# Mutating a helical minibinder against ribosomal RNA small subunit methyltransferase G

The target, ribosomal RNA small subunit methyltransferase G from Bdellovibrionota: MSDALNDSAEFSRLLTSTLGKELAPDQIDRIIAFREEVLRENVLQNLTRLTSPRDFLEGNVLDVIHLEKSGLLELPALDLGAGMGVPGILHAVIYRPKGAKTWISSDSEGKKADFSRRMIEKFDLAGAQATSKRGEEVLDSQEIGTIVSRAVGSVTKLYGWLRTRSTWNTMILLKGPKWDEEWAEFQSTAAGKRLVVDKIYEYTAGEAQKRLKIVRLKRK

The starting 68-residue minibinder: HLTREEQIQVLEQLAAALYEIADDLVAQVRNAKRSGAPQAIIDDLKAQVATTMRKINATQAKIKRLKQ

Co-folded model of the target and the binder:
Amino acid sequence: MSDALNDSAEFSRLLTSTLGKELAPDQIDRIIAFREEVLRENVLQNLTRLTSPRDFLEGNVLDVIHLEKSGLLELPALDLGAGMGVPGILHAVIYRPKGAKTWISSDSEGKKADFSRRMIEKFDLAGAQATSKRGEEVLDSQEIGTIVSRAVGSVTKLYGWLRTRSTWNTMILLKGPKWDEEWAEFQSTAAGKRLVVDKIYEYTAGEAQKRLKIVRLKRK
Amino acid sequence: HLTREEQIQVLEQLAAALYEIADDLVAQVRNAKRSGAPQAIIDDLKAQVATTMRKINATQAKIKRLKQ
Repeated sequence: MSDALNDSAEFSRLLTSTLGKELAPDQIDRIIAFREEVLRENVLQNLTRLTSPRDFLEGNVLDVIHLEKSGLLELPALDLGAGMGVPGILHAVIYRPKGAKTWISSDSEGKKADFSRRMIEKFDLAGAQATSKRGEEVLDSQEIGTIVSRAVGSVTKLYGWLRTRSTWNTMILLKGPKWDEEWAEFQSTAAGKRLVVDKIYEYTAGEAQKRLKIVRLKRK
Repeated sequence: HLTREEQIQVLEQLAAALYEIADDLVAQVRNAKRSGAPQAIIDDLKAQVATTMRKINATQAKIKRLKQ
């Protein structure tokens, strides 16, 4: 049996043991297929260092599971700096939201956007798009009210990039334990009054039980 | 009169003020949309945002040239 088949079998067992009560078998199968595509593409470009079954589950899949469970997600959404399409494309792979617009996956690296575009086609993801346009360019051409971001930068930086665009009202940020410092820094700026924390959803992931947050901000 | 560093400082203060104007104009666009204002009013406010953005871009370009 090849190492690739053993690796896939381990991932399937981990997903089933961790998420089998929360996800249907076809959802689990799609996560497995998505990871296979990521691993294949990772040979050609460095999409992620989270390649082992456990690392992929704990570093990528759980973020998306908790994004859905939080009830905070508002579609249609722009996934800004999406990389390999996490959280946006992976959310669509798992939950298959319906609508004329669901996710726009944006990453300035053309090869990453191309990968996401291939995933949209492979999984027949309704209303999803992938682009190498910058987030402000996407907002200039489309009516998207929600910005989603994982690991792109601080809230201060994200606000600075998008502040002159009027179409968005919501930011949903996947953050770690330094969120309080980051938020305090933003609030100390003149722009600090322009966003309010609407809700925070907390969860843990990884062997160290890393404390993570999904933060929904509303624009004033 | 002004040194290069003083010119940069003045332009950075101008850029910050222009960003505050842009934030306020963007808030006005969003409020006009929520309240169902006529499209002509919304378009005029958007034009004011665009004008402010051009001023910001010009100011940032001057700063960049002075720092070279």

The site consisted mostly of target loops, including the stretch from Arg163 to Asn169, together with Tyr159 on a helix and Arg219 on a strand. Several arginines gave it a positive character. The binder initially met it mainly through helix 1, with Met53 contributing from helix 2. Every structure here, and every gain, loss or tie, was computed and not measured.

## Helix 1 and the arginine-rich surface

The first variant was Tyr19→Phe, at a binder residue that rested against the target's Arg163. It was predicted to strengthen binding and became the best design so far. Phe19 kept that contact, while binder Asp24 gained a salt bridge to target Arg194 and binder Lys33 a hydrogen bond to target Ser166. The ring was apparently enough to lie against the arginine, with no need for a hydroxyl.

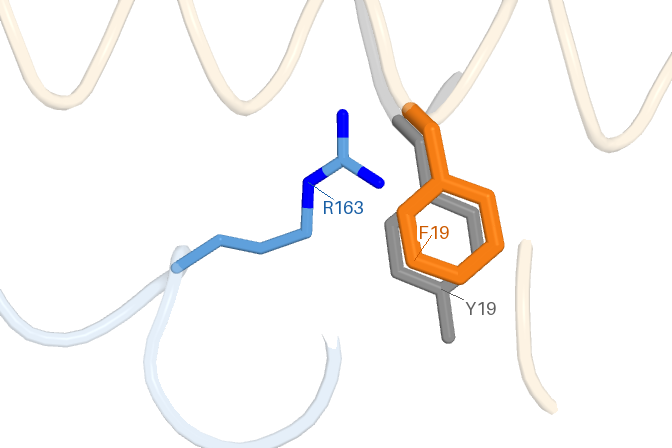
Tyr19→Phe beside target Arg163, with the old side chain in gray, the new one in orange and target residues in blue. Throughout, dashed lines are the polar contacts of just the one model drawn; only those that persist from model to model count as bonds in the text.

Next came Phe19→Pro + Asp24→Glu + Arg34→Leu. Phe19 had leaned on target Arg163, Asp24 had paired with Arg194, and Arg34 had only grazed Asn169. This variant was far less likely to bind, by the model, and was dropped. No reliable complex emerged. Proline is a natural suspect, since it removes the ring and disrupts a helix, but the three mutations could not be separated.

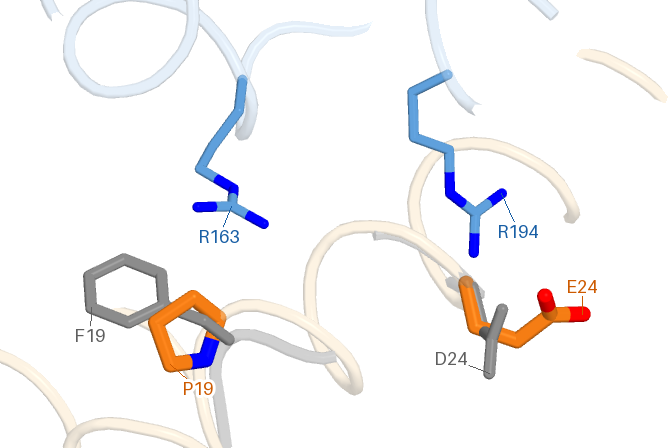
Phe19→Pro and Asp24→Glu, shown with target Arg163 and Arg194.

Asn57→Asp altered a helix 2 residue that had no consistent contact with the target. It underperformed in silico and was not kept. Asp57 found no partner either, and a hydrogen bond between binder Arg30 and target Asn169 disappeared. The contacts did not explain how that loss arose.

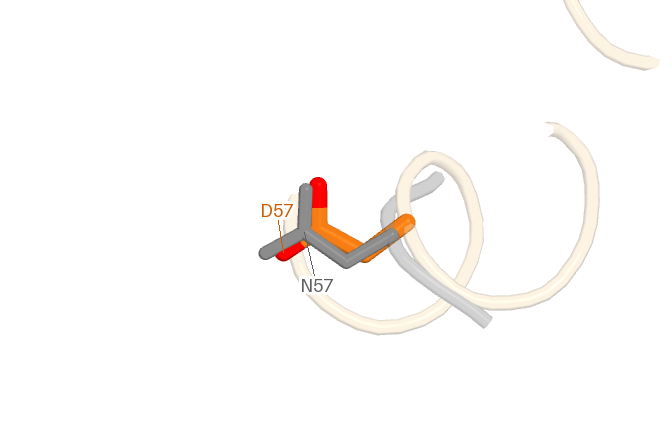
Asn57→Asp, with no target residue near enough to draw.

Phe19→Asn replaced the ring lying against target Arg163 with a small amide. The change was predicted to be severely damaging, so Phe19 stayed. The model could not place the binder with confidence. Since both tyrosine and phenylalanine had supported a complex, this position probably needed a broad, flat surface to cover the arginine.

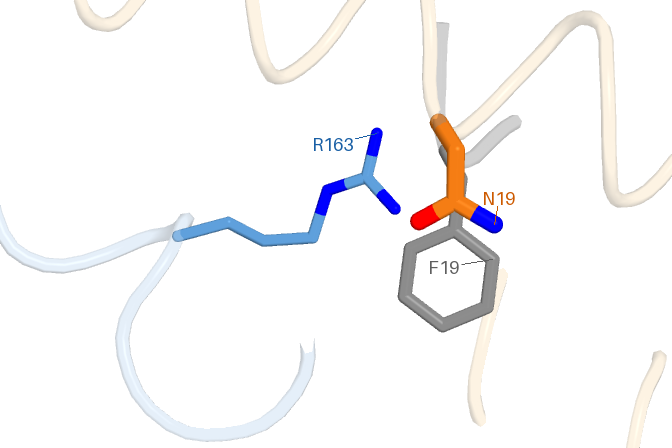
Phe19→Asn next to target Arg163.

Asp23→Glu lengthened a binder acid that had hydrogen-bonded to target Tyr159, nestled against Tyr159 and Arg194, and formed salt bridges with Arg163 and Arg194. It was predicted to be tolerated, with no clear gain, and Asp23 was retained. Glu23 preserved the hydrogen bond and the salt bridges. Binder Phe19 picked up target Thr164, while Lys33 lost its bond to Ser166. In this arrangement, either acid seemed able to reach the same polar partners.

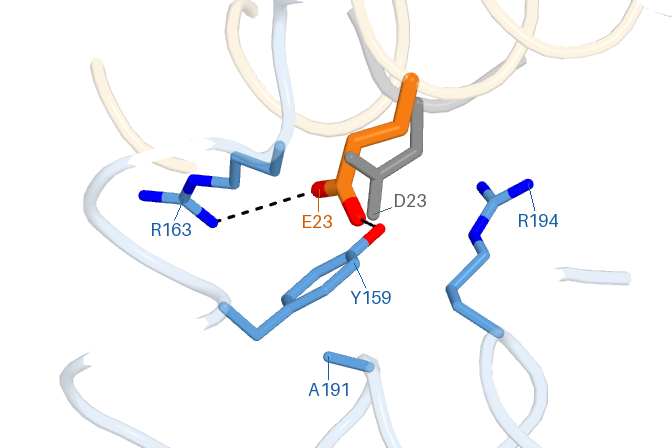
Asp23→Glu among target Tyr159, Arg163, Ala191 and Arg194.

In Asp24→Glu + Lys33→Glu + Arg34→Val, the outgoing residues had supplied a salt bridge to target Arg194, a hydrogen bond to Ser166 and a glancing contact with Asn169, respectively. The combination was predicted to weaken binding greatly and was discarded. It yielded no trustworthy binding geometry. Reversing the charge at position 33 may have caused repulsion from the target's Glu143, although no variant tested that alone.

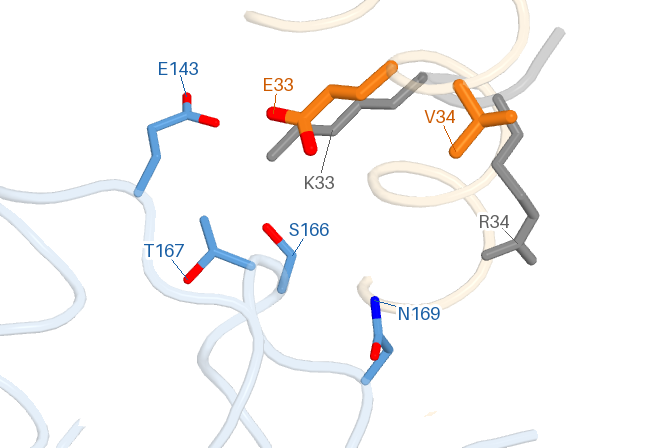
Lys33→Glu and Arg34→Val near target Glu143, Ser166, Thr167 and Asn169.

## Helix 2 and the Thr164 loop

Met53→Glu put a charge where the binder's methionine had rested on target Thr164. This variant outperformed in silico and became the best design so far. Glu53 still lay against Thr164, but also hydrogen-bonded to it and formed a salt bridge with Arg165. Binder Val49 joined in on Thr164, while the hydrogen bonds from Arg30 to target Asn169 and from Lys33 to Ser166 were lost. An acid likely suited this polar, basic loop better than methionine did.

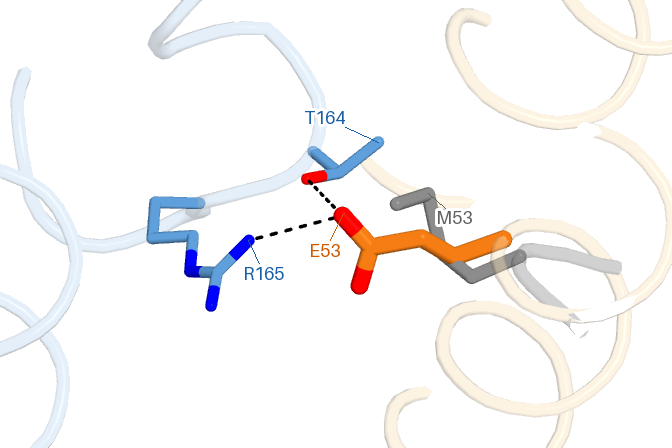
Met53→Glu facing target Thr164 and Arg165.

Glu53→Asp shortened the side chain that had engaged target Thr164 and Arg165. The model made this variant much less likely to bind, and Glu53 remained. No dependable complex was found. One reading is that, with the rest of the binder as it then stood, aspartate was too short to reach the same partners.

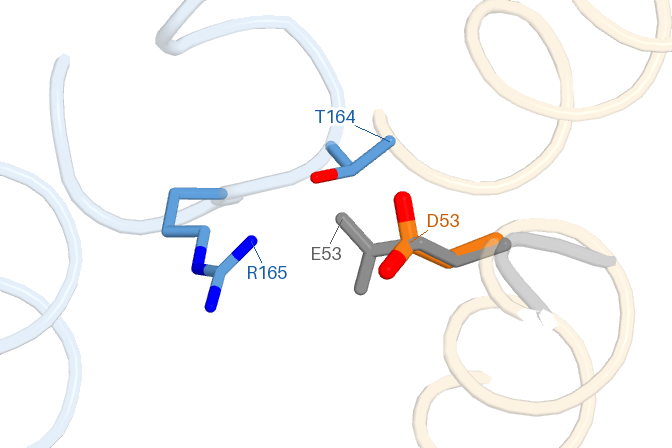
Glu53→Asp by target Thr164 and Arg165, with the variant overlaid on the earlier design's pose.

## The surface from Ala190 to Arg163

Glu12→Phe placed a ring early in helix 1, where the glutamate had made no lasting target contact. It was predicted to weaken binding and was set aside. The binder changed position, bringing Phe12 against target Ser188, Thr189 and Ala190, and Phe19 against Ala190, Ala191 and Arg194. Meanwhile, binder Asp23 lost its salt bridge to Arg163 and its packing with Tyr159 and Arg194. The added surface at the edge apparently did not repay what was lost in the middle.

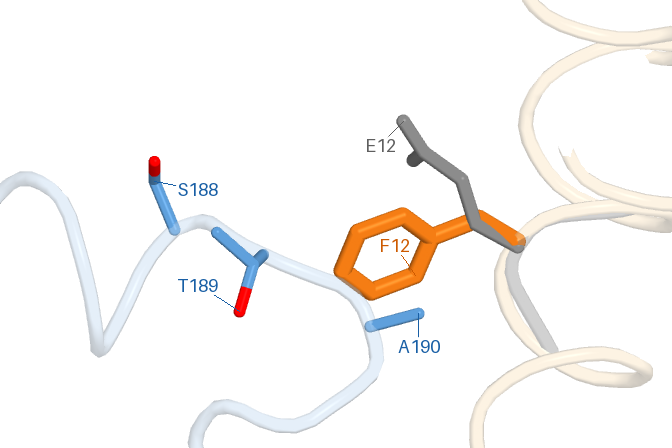
Glu12→Phe with target Ser188, Thr189 and Ala190, the old binder superimposed on the new pose.

The next variant combined Ala16→Val + Ala22→Leu + Glu53→Asp. Ala16 had lacked a regular partner, Ala22 had just brushed target Thr164, and Glu53 had held Thr164 and Arg165. Together, the mutations were predicted to be advantageous, and all three entered the best design so far.

The binder settled differently, with Val16 on target Ala190 and Leu22 against Arg163. Asp53 stayed on Thr164 and formed its salt bridge with Arg163. Binder Phe19 spread onto Tyr159, Ala190 and Ala191. In exchange, Asp23 gave up its Arg163 salt bridge and Tyr159 packing, and Asp24 let go of Arg194. Glu53→Asp had fared badly alone, so the larger hydrophobic residues may have supported an arrangement in which the shorter acid could find a partner. No single mutation could take the credit.

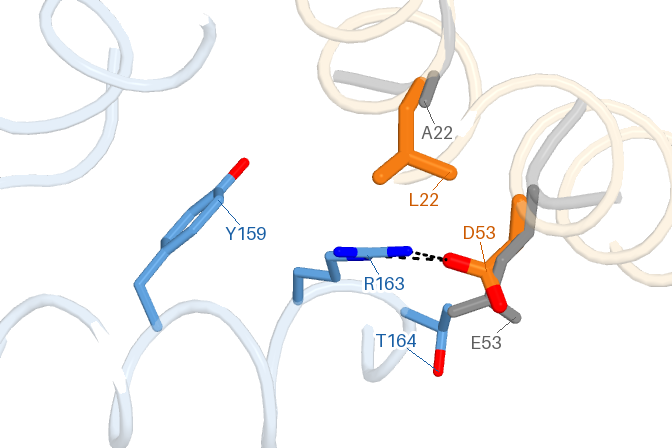
Ala22→Leu and Glu53→Asp around target Tyr159, Arg163 and Thr164, with the old binder overlaid on the new pose.

Leu22→Ile changed the shape of the side chain lying along target Arg163. By the model, the result was less likely to bind, so Leu22 was kept. Ile22 only skimmed Arg163 and Thr164. Isoleucine branches closer to the backbone than leucine, which probably left less of its bulk within reach of the arginine.

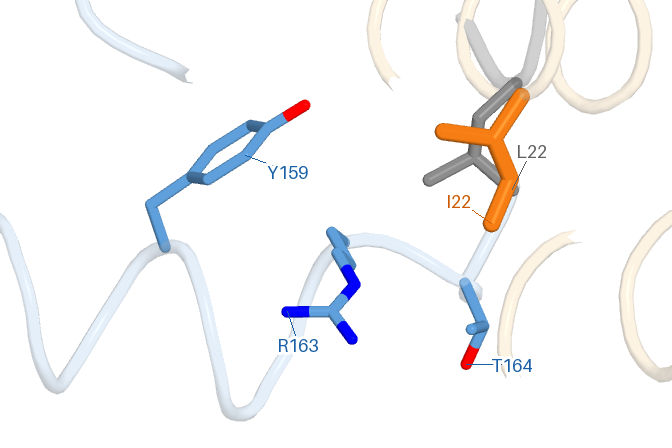
Leu22→Ile near target Tyr159, Arg163 and Thr164.

## Helix 1 across Tyr159 and its neighbors

Asp23→Glu was then tried in the new background, where Asp23 hydrogen-bonded to target Tyr159, touched Arg194 and formed salt bridges with Arg194 and Arg219. This time it was predicted to strengthen binding, giving a new best design so far. Glu23 kept the Tyr159 hydrogen bond and the Arg219 salt bridge, and lay against both Tyr159 and Arg194, though without the Arg194 salt bridge. Binder Val26 left target Thr164, and Arg30 came close to the similarly charged Arg219. The extra methylene plausibly restored packing with Tyr159, something aspartate had still managed on its own when this mutation was first tested.

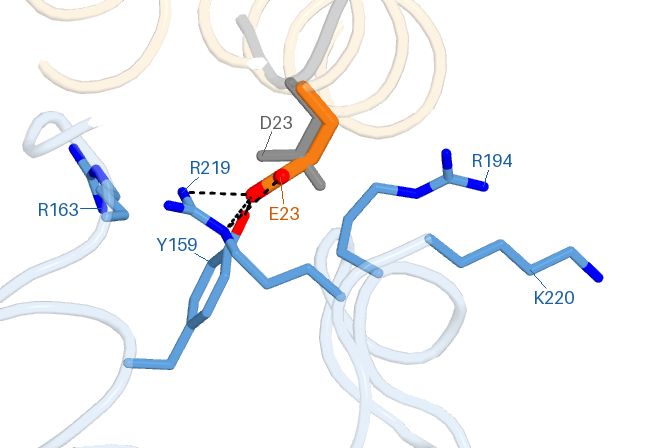
Asp23→Glu with target Tyr159, Arg163, Arg194, Arg219 and Lys220.

Val16→Leu enlarged the binder residue sitting on target Ala190. The variant underperformed in silico, leaving Val16 in place. Leu16 touched the same alanine and Val26 regained target Thr164, but binder Lys33 lost a salt bridge to target Glu143. The bigger side chain may have nudged the helix enough to disturb its far end.

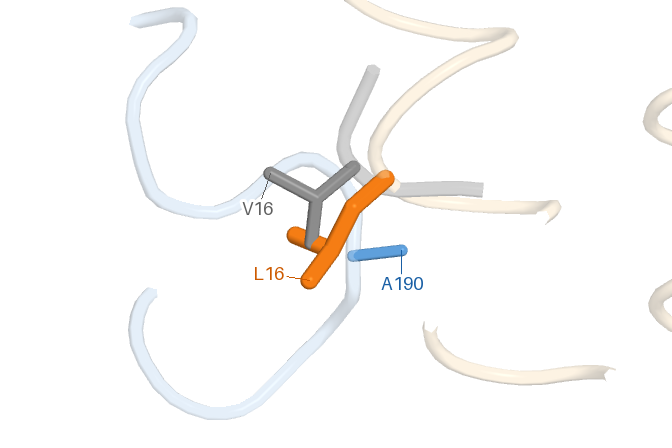
Val16→Leu against target Ala190.

Glu23→Trp + Arg30→His + Asp53→Tyr replaced three charged binder residues. Glu23 had engaged target Tyr159, Arg194 and Arg219; Arg30 had hydrogen-bonded to the backbone of Ser166 and Trp168; and Asp53 had contacted Arg163 and Thr164. The set was predicted to be highly damaging and was rejected. The model found no convincing way to seat it. Losing both acids and adding bulky rings probably suited this basic surface poorly, though the individual effects were unresolved.

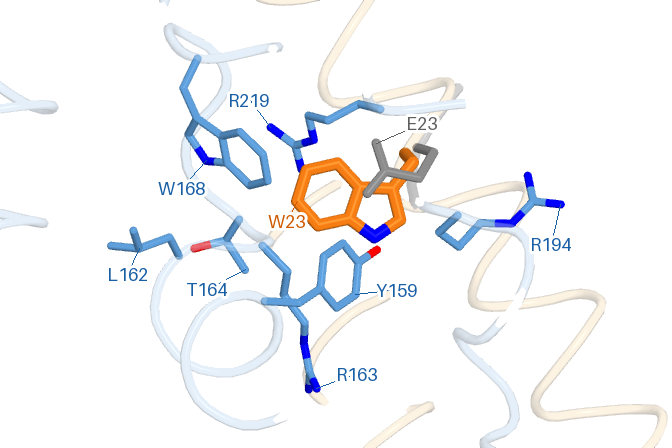
Glu23→Trp amid target Tyr159, Leu162, Arg163, Thr164, Trp168, Arg194 and Arg219, with the variant superimposed on the earlier design's pose.

Leu22→Asp put an acid in place of the leucine resting on target Arg163. It was predicted to weaken binding sharply and was not carried forward. Asp22 did form a salt bridge with Arg163, and binder Glu23 gained bridges to Arg163 and Arg194. However, Val16 lost target Ala190, and Phe19 lost Tyr159 and Arg194. The new charge pairs apparently could not replace the hydrophobic packing.

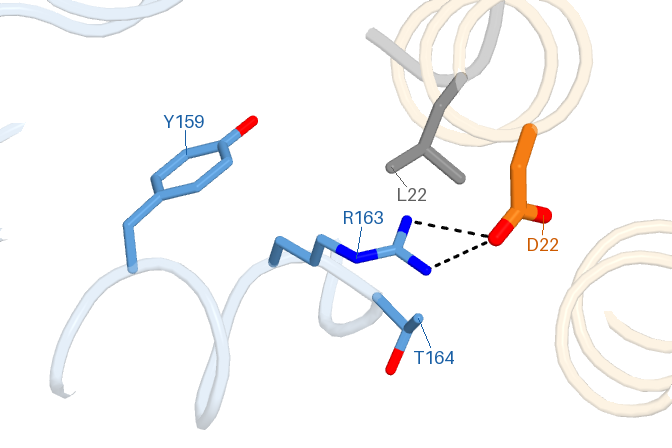
Leu22→Asp alongside target Tyr159, Arg163 and Thr164.

## What the target wants from a binder

The best design overall carried Ala16→Val + Tyr19→Phe + Ala22→Leu + Asp23→Glu + Met53→Asp. It far outperformed the starting design in silico, and its interface was predicted with confidence.

Its sequence: HLTREEQIQVLEQLAVALFEILEDLVAQVRNAKRSGAPQAIIDDLKAQVATTDRKINATQAKIKRLKQ

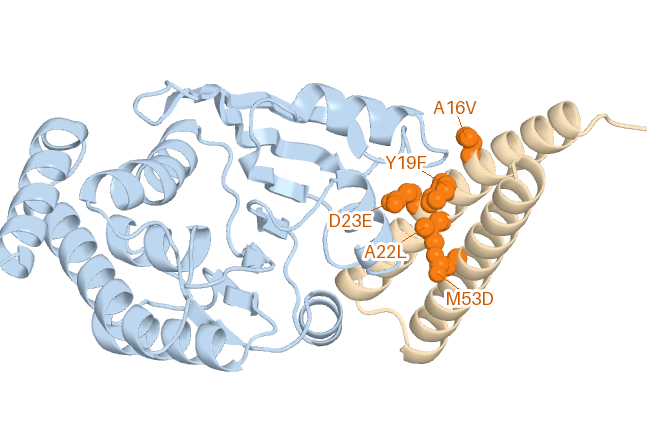
The whole final complex, with the target in pale blue, the binder in pale orange and side chains that differ from the start as orange spheres.

The predictions favored a hydrophobic strip on binder helix 1: a compact valine at 16 over target Ala190, phenylalanine at 19 among Tyr159, Arg163, Ala190, Ala191 and Arg194, and leucine at 22 along Arg163. Beside this strip, they favored acids. Glutamate at 23 reached target Tyr159 and Arg219, while the acid at 53 needed a length suited to the binder's placement, with aspartate pairing with Arg163 in the final arrangement.

The target's Thr164 to Trp168 loop was also held by binder Val26, Val29, Arg30 and Val49, while Lys33 paired with target Glu143 and Asn57 hydrogen-bonded to Arg163. These roles rested mainly on the modelled contacts.

The predictions argued against losing the ring at 19, putting isoleucine or aspartate at 22, using leucine at 16, or adding phenylalanine at 12. Despite the site's positive charge, they did not reward acids everywhere: aspartate fared worse at both 22 and 57, and target Arg163 appeared to want hydrophobic cover as well as a charged partner.